User: Large ribosomal subunit protein uL24 from bacteria offers a binder a cysteine held between two lysines, on a surface rich in positive charge. I want to know what improves an antibody Fv against that site. The sequences are below.

Target, uL24: MGLYGRSIKQDETRHKPHVKKGDTVRVLSGKDRGKQGRVLRVNATKGTAIVERVNFTKKHTKPNPGKNVQGGILERESPINVAKLQVVCPSCNEPARLGSHRNEEGEAQRFCRKCKADLGK
Starting antibody, heavy then light variable domain: VH: QVQLPESGPRLVKPSETLSLTCSVSGESVSSPIGQWTWIRQHPGKGLEWIGNINYRGSANYSPSLKTRLTISIDTSKNQFYLRLNSATAADTAVYYCARNEPTYLRGELFPHGMAVWGQGTTVTVSS VL: DIVMTQSPLSLPVTPGEPASISCRSSQSLLDSDGINYLDWYLQKPGQSPQLLIYLASNRASGVPDRFSGSGSGTYFTLKISRVEAEDVGVYYCMQDLGPTSTFGQGTKVEIK

This is the structural model for those sequences.
């Protein structure tokens, strides 16, 4: 059984994720390596994200004929460690590391380290 | 190989706009990872970073020049430009254009370091 | 705005001897990605600047191995293991941590 492996997740320490909701990301490693998708949600406490069409797992859904729900196996996105993700810069369309700086109003802004474009917050 | 000749008027009158062109040959300015940079050097002084621009036209400016400075790019002509409004004698300098060199780091290509420089052009701001 | 301070500003050298130039930044150039965003340039007399070292310690293409860079955070060093006559000129560090960059004042290296 592979169930015991899931309880030994190494990324349970709190940290500030480098990805945000709405980012397009590329998967760097694992079964989805090379896939891209939009970040739907971020869990900063666990350091994970839900990425559109990435890291599918199967879920059993019970039939509910009263609500016209067919039972069966559904695939849905599961949390992926943000350490496996790299943001795709919306300006240069390249996977890139992001930097941070403060604008004239003192607000933290992200910028692309490949093309130096300011990406906003 | 890549070359970056600078061109423009050598004499600019005070209050007028200083305008320079960097003509790129041997490489396209359309590279997604390219950064195109202007630098100047006052007589007998050190280098001063002015600003950069990427192929999509996103520019960053030195805070000291930001209010007078525009950098632009024309990918169809393979050129990028410097415009500095309201020139003064303090803008007298040699002006360089430069390209950041791509570098391979941690499995990714970064445009770090200005490995290619133009020869420089002297601009004098004087009556 | 990150201030870059070089030392010394003038460095007389004898060919064959080592030389060392330091660069100090007003804030850390070590980003969360573990990279120091600090470059070194040389401007030989009458020439355009040339890249020597990028990202603190990496030699640019064609740069002799007698040049080396080291340091992290706020303090960086450029070393020349054996100075040659062609190494004269002004050396600059430059920070590239943010979307804008800043040069140091320069260190003039000249033969005694």
């Amino acid at each position: 059984m592979g169930l015991y492996g899931r309880s030994i997740k190494q990324d349970e320490t709190r940290h500030k994720p480098h990805v945000k909701k709405g980012d397009t990301v590329r998967v760097l490693s694992g079964k989805d390596r090379g896939k891209q998708g939009r970040v739907l949600r971020v869990n900063a406490t666990k350091g994970t994200a839900i990425v559109e069409r990435v890291n599918f797992t199967k879920k059993h859904t019970k039939p509910n004929p009263g609500k016209n729900v067919q039972g069966g196996i559904l695939e849905r996105e599961s949390p992926i460690n943000v350490a496996k993700l790299q943001v795709v810069c919306p300006s240069c369309n390249e996977p890139a590391r992001l930097g941070s700086h403060r604008n004239e109003e003192g607000e933290a802004q992200r910028f692309c380290r490949k093309c130096k474009a300011d990406l906003g917050k | 190989q890549v070359q970056l000749p600078e061109s423009g008027p050598r004499l600019v009158k005070p209050s007028e706009t200083l305008s320079l062109t960097c003509s790129v040959s041997g490489e396209s300015v359309s590279s997604p990872i390219g950064q195109w940079t202007w630098i100047r050097q006052h007589p007998g002084k050190g280098l001063e970073w002015i600003g950069n621009i990427n192929y999509r036209g996103s520019a960053n400016y030195s805070p000291s020049l930001k209010t007078r400075l525009t950098i632009s790019i024309d990918t169809s002509k393979n050129q990028f430009y410097l415009r500095l409004n309201s020139a003064t004698a303090a803008d007298t300098a040699v002006y360089y254009c430069a390209r950041n060199e791509p570098t391979y780091l941690r499995g990714e290509l970064f445009p770090h370091g200005m490995a290619v420089w133009g020869q420089g052009t002297t601009v004098t701001v004087s009556s | 705005d990150i201030v870059m301070t070089q030392s010394p500003l003038s460095l007389p050298v004898t060919p064959g001897e080592p030389a060392s130039i330091s660069c100090r930044s007003s804030q850390s150039l070590l980003d969360s990605d573990g990279i120091n965003y600090l470059d070194w340039y040389l401007q030989k007399p009458g020439q355009s600047p040339q890249l020597l070292i990028y990202l603190a310690s990496n030699r640019a293409s064609g740069v002799p191995d007698r040049f080396s860079g080291s340091g992290s955070g706020t303090y960086f060093t450029l070393k020349i293991s054996r100075v040659e006559a062609e190494d004269v000129g002004v050396y600059y560090c430059m920070q590239d941590l943010g979307p804008t960059s800043t040069f140091g004042q320069g260190t003039k290296v000249e033969i005694k």

Expert: That cysteine is Cys115 of the target, between Lys114 and Lys116, with Arg97 and Arg113 also in the site. In the starting design, heavy Gln35 and Asn54 pack on Cys115, while light Asp31 and Asp96 form salt bridges with Arg113 and Lys116. Both the structures and the shifts in binding discussed here are a computational model's output, not laboratory observations. Residues are counted straight along each chain, not by an antibody numbering scheme.

User: Start with heavy I33N. Ile33 is in CDR-H1 and packs on the target's Lys114. How does the substitution affect the bound state?

Expert: The bound state is predicted to be essentially unaltered, so the starting design remains the incumbent. Asn33 makes only slight contact with Lys114. Elsewhere, light Asp33 gains a salt bridge with Arg97, while the backbone of light Asp96 loses its hydrogen bond to Lys116. The new salt bridge may offset the loss of greasy contact.

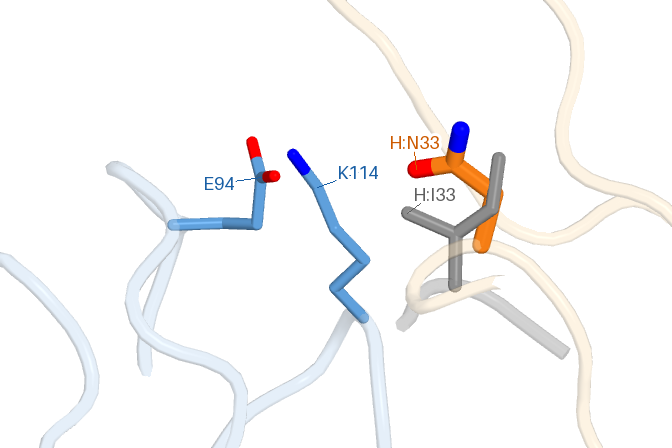
Heavy I33N beside target residues Glu94 and Lys114, with the old side chain in gray, the new one in orange and the target in blue. These views use one predicted model apiece and draw its polar contacts as dashes; the description keeps to bonds found in a majority of the models.

User: Next, heavy Y55F, in CDR-H2. Tyr55 packs on the target's Cys92. Does binding get better or worse?

Expert: Better, most likely, and Phe55 is carried forward into a new incumbent. The ring still packs on Cys92. Losing the polar hydroxyl may suit that contact, since Tyr55 had no hydrogen bond to the target. The explanation is partial, because the backbone bond from light Asp96 to Lys116 is also lost here.

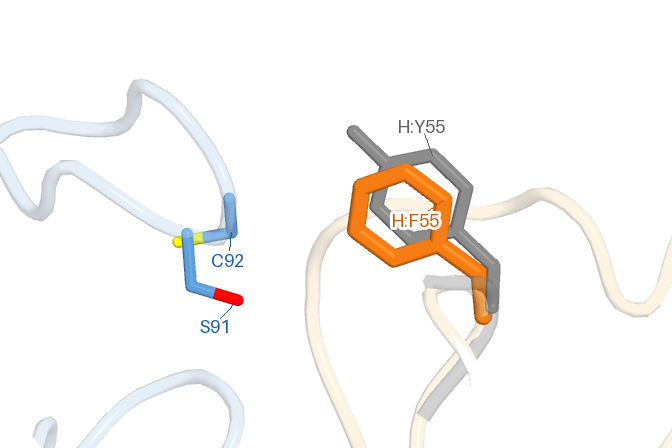
Heavy Y55F beside target residues Ser91 and Cys92.

User: Now a pair: heavy P32K in CDR-H1 and light L97F in CDR-L3. Pro32 packs on the target's Glu94, and the backbone of Leu97 hydrogen-bonds to Arg113. Is the effect on affinity positive, negative or null?

Expert: Positive, by prediction, and both substitutions join the incumbent. Lys32 lightly contacts Cys92, Glu94 and Cys115, and Phe97 keeps the backbone bond to Arg113. Light Tyr37 gains a hydrogen bond to Arg97, though heavy Ile33 stops packing on Glu94 and heavy Ser58 on Ala117. A lysine near Glu94 makes sense on charge, but the pair was not separated, so neither change can claim the gain.

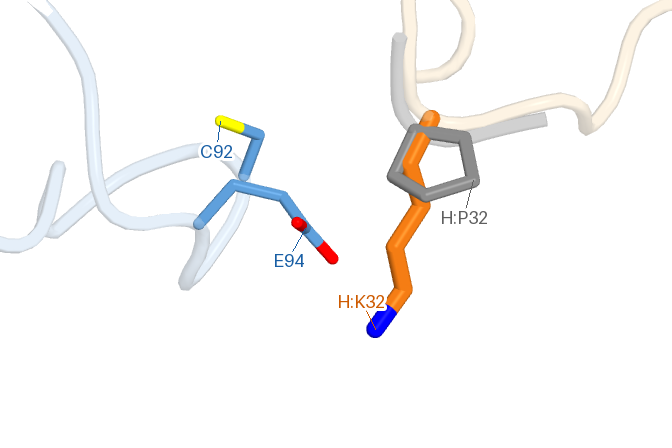
Heavy P32K beside target residues Cys92 and Glu94.

User: Consider light Y37S in CDR-L1 with light P99G in CDR-L3. Tyr37 hydrogen-bonds to Arg97 and packs on Arg113; Pro99 packs on His101 and Phe111. Tighter, looser or the same?

Expert: Much looser, according to the model, so the incumbent stands. The variant has no trustworthy predicted pose, which leaves no new contacts to read. Both replacements are much smaller, so lost packing surface is a plausible cause, shared between them.

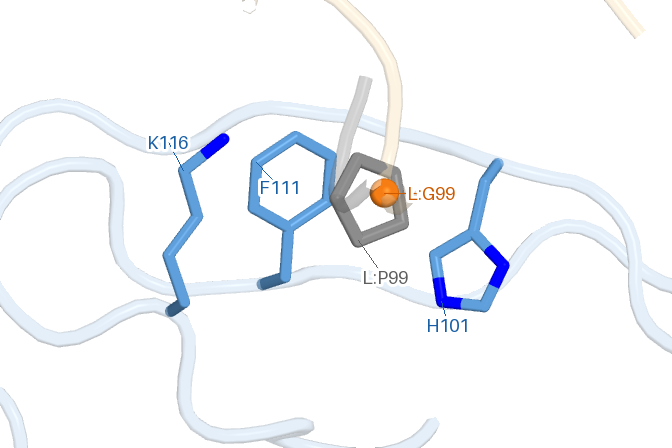
Light P99G beside target residues His101, Phe111 and Lys116.

User: What about heavy Q35P with heavy P102F? The side chain of Gln35, in CDR-H1, hydrogen-bonds to the backbone of Lys114 and packs on Cys115 and Lys116. Pro102, in CDR-H3, has no steady contact with the target. Would this make the binder better or worse?

Expert: Neither, by prediction; the incumbent is kept. Pro35 still packs on Cys115 and Lys116, and Phe102 now packs on Lys114. Heavy Asn54 swaps a hydrogen bond to the backbone of Cys115 for one to Ser91, and heavy Ser58 packs on Ala117. Against that, heavy Gly34 loses its backbone bond with Lys114, and heavy Pro111 its packing there. These gains and losses may roughly cancel.

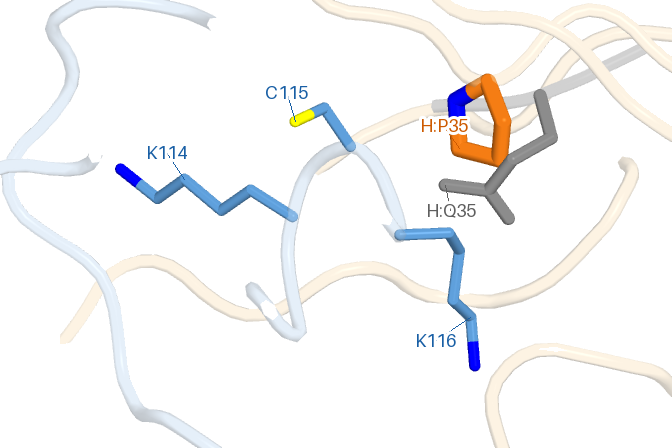
Heavy Q35P beside target residues Lys114, Cys115 and Lys116.

User: Keep heavy P102F but combine it with light I35L, in CDR-L1. Pro102 still has no steady target contact, and Ile35 only grazes Arg97. What's the likely effect?

Expert: Likely no real change, and the incumbent stays put. Neither Phe102 nor Leu35 has a steady contact with the target in this model, while heavy Ile33 packs on Glu94. Isoleucine and leucine are similar in size and greasiness, and little was at stake at either position.

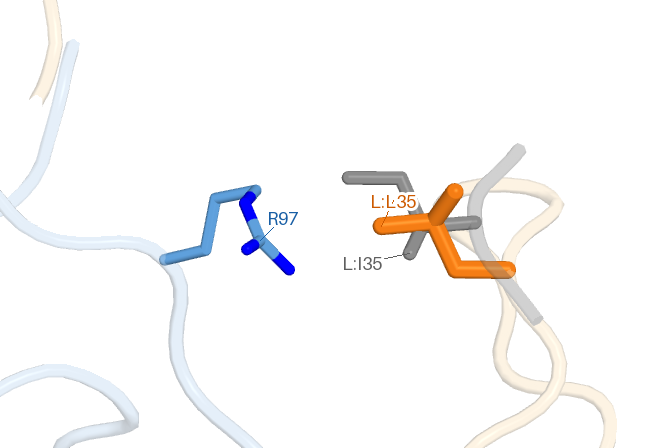
Light I35L beside target residue Arg97.

User: Take the two CDR-L1 acids: light D31N and light D33N. Asp31 forms a salt bridge with Arg113; Asp33 packs on Arg97 and forms a salt bridge with it. How would you characterise the impact on the bound state?

Expert: The bound state is predicted to be strongly destabilised, and the incumbent is retained. No reliable pose emerges, so the new contacts are unknown. Asparagine is close to aspartate in size but carries no charge, so the likely problem is losing the attraction to two arginines. The test does not say which aspartate matters more.

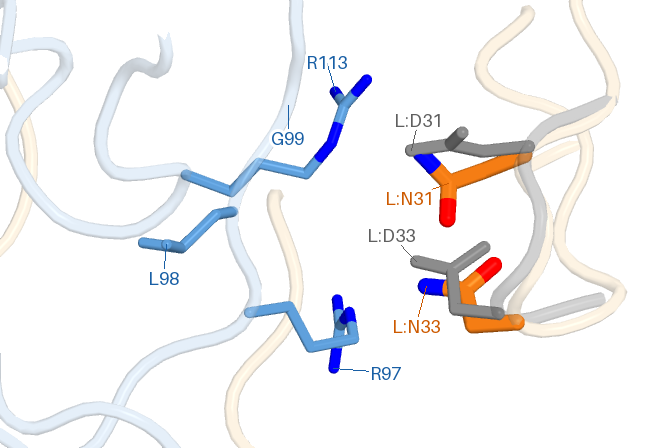
Light D31N and D33N laid onto the earlier design's pose, beside target residues Arg97, Leu98, Gly99 and Arg113.

User: Then heavy R56Y in CDR-H2 with light F97L. The side chain of Arg56 hydrogen-bonds to the backbone of Ser91 and packs on Ser91; the backbone of Phe97 hydrogen-bonds to Arg113. Better or worse?

Expert: Worse, most likely, so neither is adopted. Tyr56 packs on Ser91 and Cys92 but lacks the hydrogen bond, and heavy Phe55 loses its packing on Cys92. Leu97 keeps the backbone bond to Arg113. The missing polar contact at Ser91 may contribute, though the return to leucine at light 97 could as well.

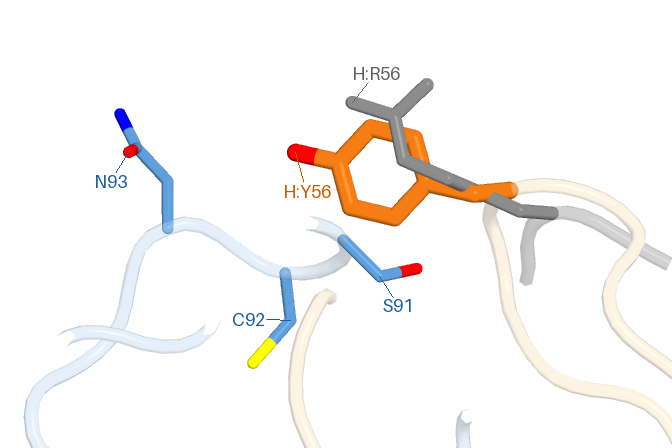
Heavy R56Y beside target residues Ser91, Cys92 and Asn93.

User: Try heavy K32D with light D33F. Lys32 lightly contacts Cys92, Glu94 and Cys115; Asp33 packs on Arg97 and forms a salt bridge with it. Positive, negative or null for affinity?

Expert: Strongly negative, by prediction, and the incumbent holds. Asp32 has no steady target contact. Phe33 still packs on Arg97 but cannot form a salt bridge. Light Asp31 also loses its salt bridge with Arg113, and light Tyr37 its hydrogen bond to Arg97. Heavy Asn54 exchanges its bond to the Cys115 backbone for one to Ser91, and heavy Ser58 gains packing on Ala117. Lost charge pairing fits the result, but the two substitutions remain entangled.

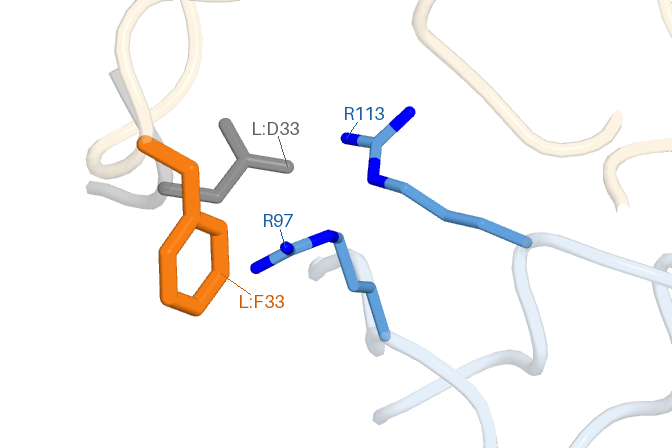
Light D33F beside target residues Arg97 and Arg113.

User: Here is a variant with four substitutions: heavy F55M, N60D and P111L, plus light D96E. Phe55 packs on Cys92, the side chain of Asn60 hydrogen-bonds to the backbone of Lys116, Pro111 packs on Lys114, and Asp96 forms a salt bridge with Lys116. Tighter, looser or the same?

Expert: Far looser in the model's view, and the incumbent is unchanged. Met55 has no steady target contact, Asp60 hardly meets Lys116, and Leu111 still packs on Lys114. Glu96 keeps the negative charge but loses the salt bridge, its backbone bonding to Arg113 instead. Heavy Ile33 gains packing on Glu94, while light Tyr37 loses its bond to Arg97. Several contacts weaken at once, so the blame cannot be divided.

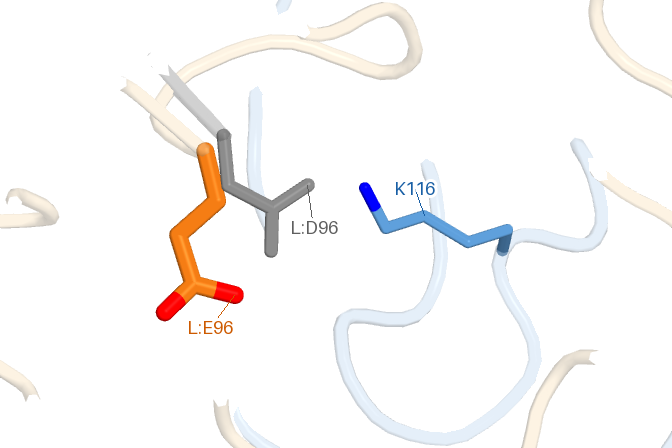
Light D96E beside target residue Lys116.

User: Return to light Y37S, now with light N58Y in CDR-L2. Tyr37 hydrogen-bonds to Arg97 and packs on Arg113; Asn58 has no steady target contact. Hypothetically, better or worse?

Expert: Worse, by prediction, so the incumbent remains. Neither Ser37 nor Tyr58 makes steady contact with the target. Heavy Asn54 gains a hydrogen bond to Ser91 and heavy Ser58 packs on Ala117, apparently without compensating. Serine has no ring to cover an arginine, a likely part of the loss, although N58Y came along too.

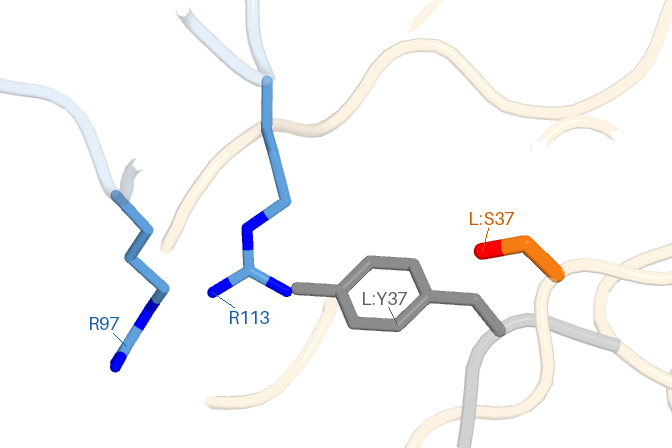
Light Y37S beside target residues Arg97 and Arg113.

User: Now heavy Q35P by itself. As before, the side chain of Gln35 bonds to the backbone of Lys114, and the residue packs on Cys115 and Lys116. What's the likely effect?

Expert: Likely no real change, and the substitution is not carried forward. Pro35 keeps the packing on Cys115 and Lys116 without the side-chain bond. The backbone bond between heavy Gly34 and Lys114 goes, as does light Tyr37's bond to Arg97. Heavy Asn54 again turns from the Cys115 backbone to Ser91, and heavy Ser58 packs on Ala117. The retained packing may be what makes proline tolerable.

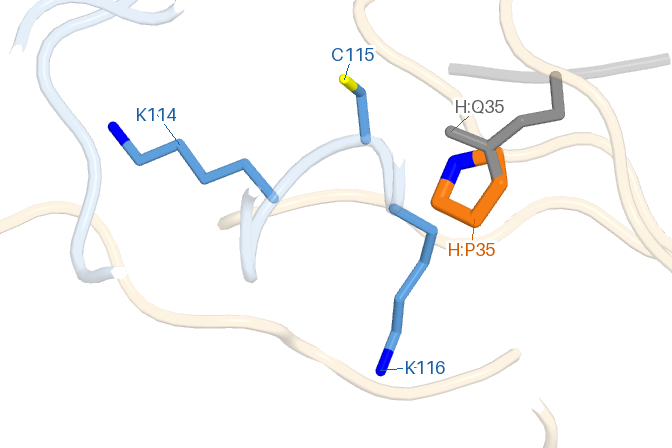
Heavy Q35P as a lone substitution, beside target residues Lys114, Cys115 and Lys116.

User: Combine heavy Q35P and P102F with two more CDR-H3 substitutions, heavy R106G and H112E. Gln35 has the contacts just described; Pro102, Arg106 and His112 have no steady ones. How is the bound state affected?

Expert: The bound state is predicted to be stabilised, and all four substitutions enter the incumbent. Pro35 packs on Cys115 and Lys116, and Phe102 on Lys114. Heavy Ile33 now also packs on Cys92, Glu94 and Cys115. Lost are the Gly34 backbone bond with Lys114, Asn54's bond to the Cys115 backbone and Pro111's packing on Lys114. Gly106 and Glu112 touch nothing steadily, yet Q35P and P102F without them were neutral. Less positive charge on the binder may suit this basic site, but the contacts do not settle it.

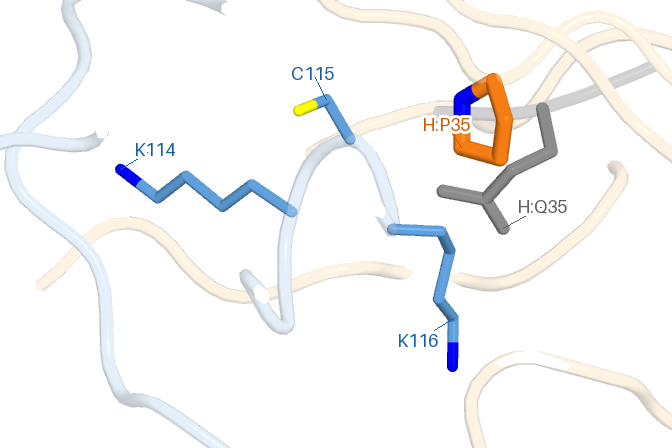
Heavy Q35P, within the four-substitution variant, beside target residues Lys114, Cys115 and Lys116.

User: And heavy E108Q, also in CDR-H3? Glu108 hydrogen-bonds to Gln86 and forms a salt bridge with Arg97. Does binding get better or worse?

Expert: Worse, most likely, so Glu108 stays. Gln108 hydrogen-bonds to Arg97 but has no charge for a salt bridge, the probable weakness. Heavy Ile33 also loses its packing on Cys92, Glu94 and Lys114. Heavy Lys32 packing on Glu94 and a backbone bond from light Asp96 to Arg113 do not appear to make up for it. As a lone substitution, this one can be judged directly.

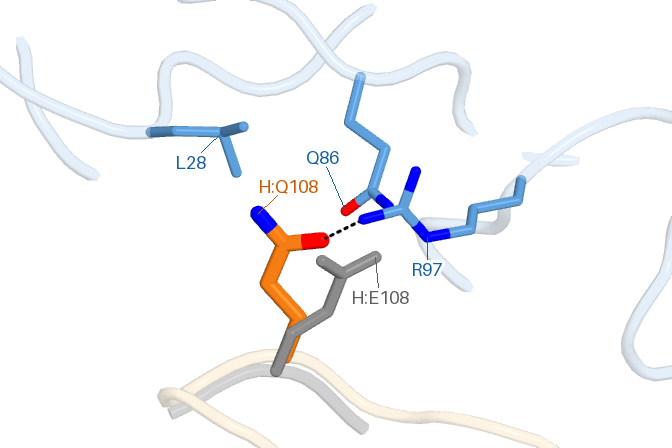
Heavy E108Q beside target residues Leu28, Gln86 and Arg97.

User: Which design is the overall best, then?

Expert: It is the four-substitution variant, which also carries heavy P32K and Y55F and light L97F. It is predicted to bind far better than the starting antibody.

Final antibody, heavy then light variable domain: VH: QVQLPESGPRLVKPSETLSLTCSVSGESVSSKIGPWTWIRQHPGKGLEWIGNINFRGSANYSPSLKTRLTISIDTSKNQFYLRLNSATAADTAVYYCARNEFTYLGGELFPEGMAVWGQGTTVTVSS VL: DIVMTQSPLSLPVTPGEPASISCRSSQSLLDSDGINYLDWYLQKPGQSPQLLIYLASNRASGVPDRFSGSGSGTYFTLKISRVEAEDVGVYYCMQDFGPTSTFGQGTKVEIK

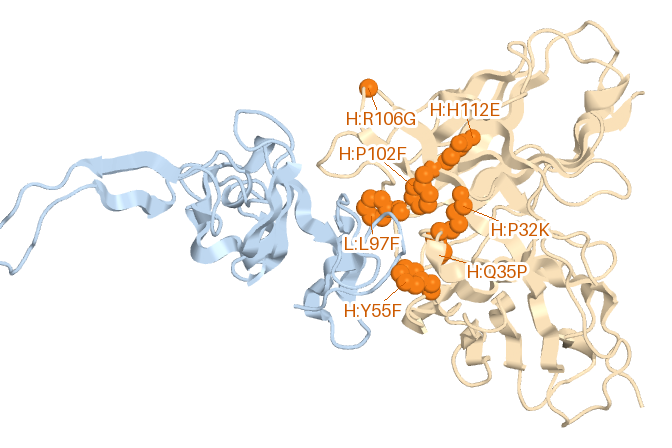
The whole final complex, with the target in pale blue, the binder in pale orange and the side chains that differ from the start as orange spheres.

User: What does this target want from a binder?

Expert: The predictions favor acids facing its basic residues. Heavy Glu108 and light Asp33 meet Arg97, light Asp31 meets Arg113, and light Asp96 meets Lys116. Neutralising Glu108 alone is predicted to hurt; the evidence for the three aspartates comes from combined substitutions. Even glutamate at light 96 lost the salt bridge, so length may matter as well as charge.

They also favor an aromatic side chain at heavy 55 against Cys92, where phenylalanine beats tyrosine, and tyrosine at light 37 against Arg113. Serine at light 37 fares badly in both pairs that include it. Light Pro99 packs on His101 and Phe111, and shrinking it is risky, though it was only tested alongside Y37S. Heavy Arg56 and Asn60 appear useful for their side-chain bonds to the backbones of Ser91 and Lys116, again on combined evidence.

Heavy 35 is more forgiving: glutamine and proline both pack on Cys115 and Lys116. Heavy Ile33 packs widely in the final design, yet asparagine there looked neutral in the starting one. Lysine at heavy 32, phenylalanine at light 97, and glycine and glutamate at heavy 106 and 112 are all in the best design, but their separate contributions are unresolved. Above all, avoid stripping negative charge from the residues that face the arginines, or trading a packed ring for a small side chain.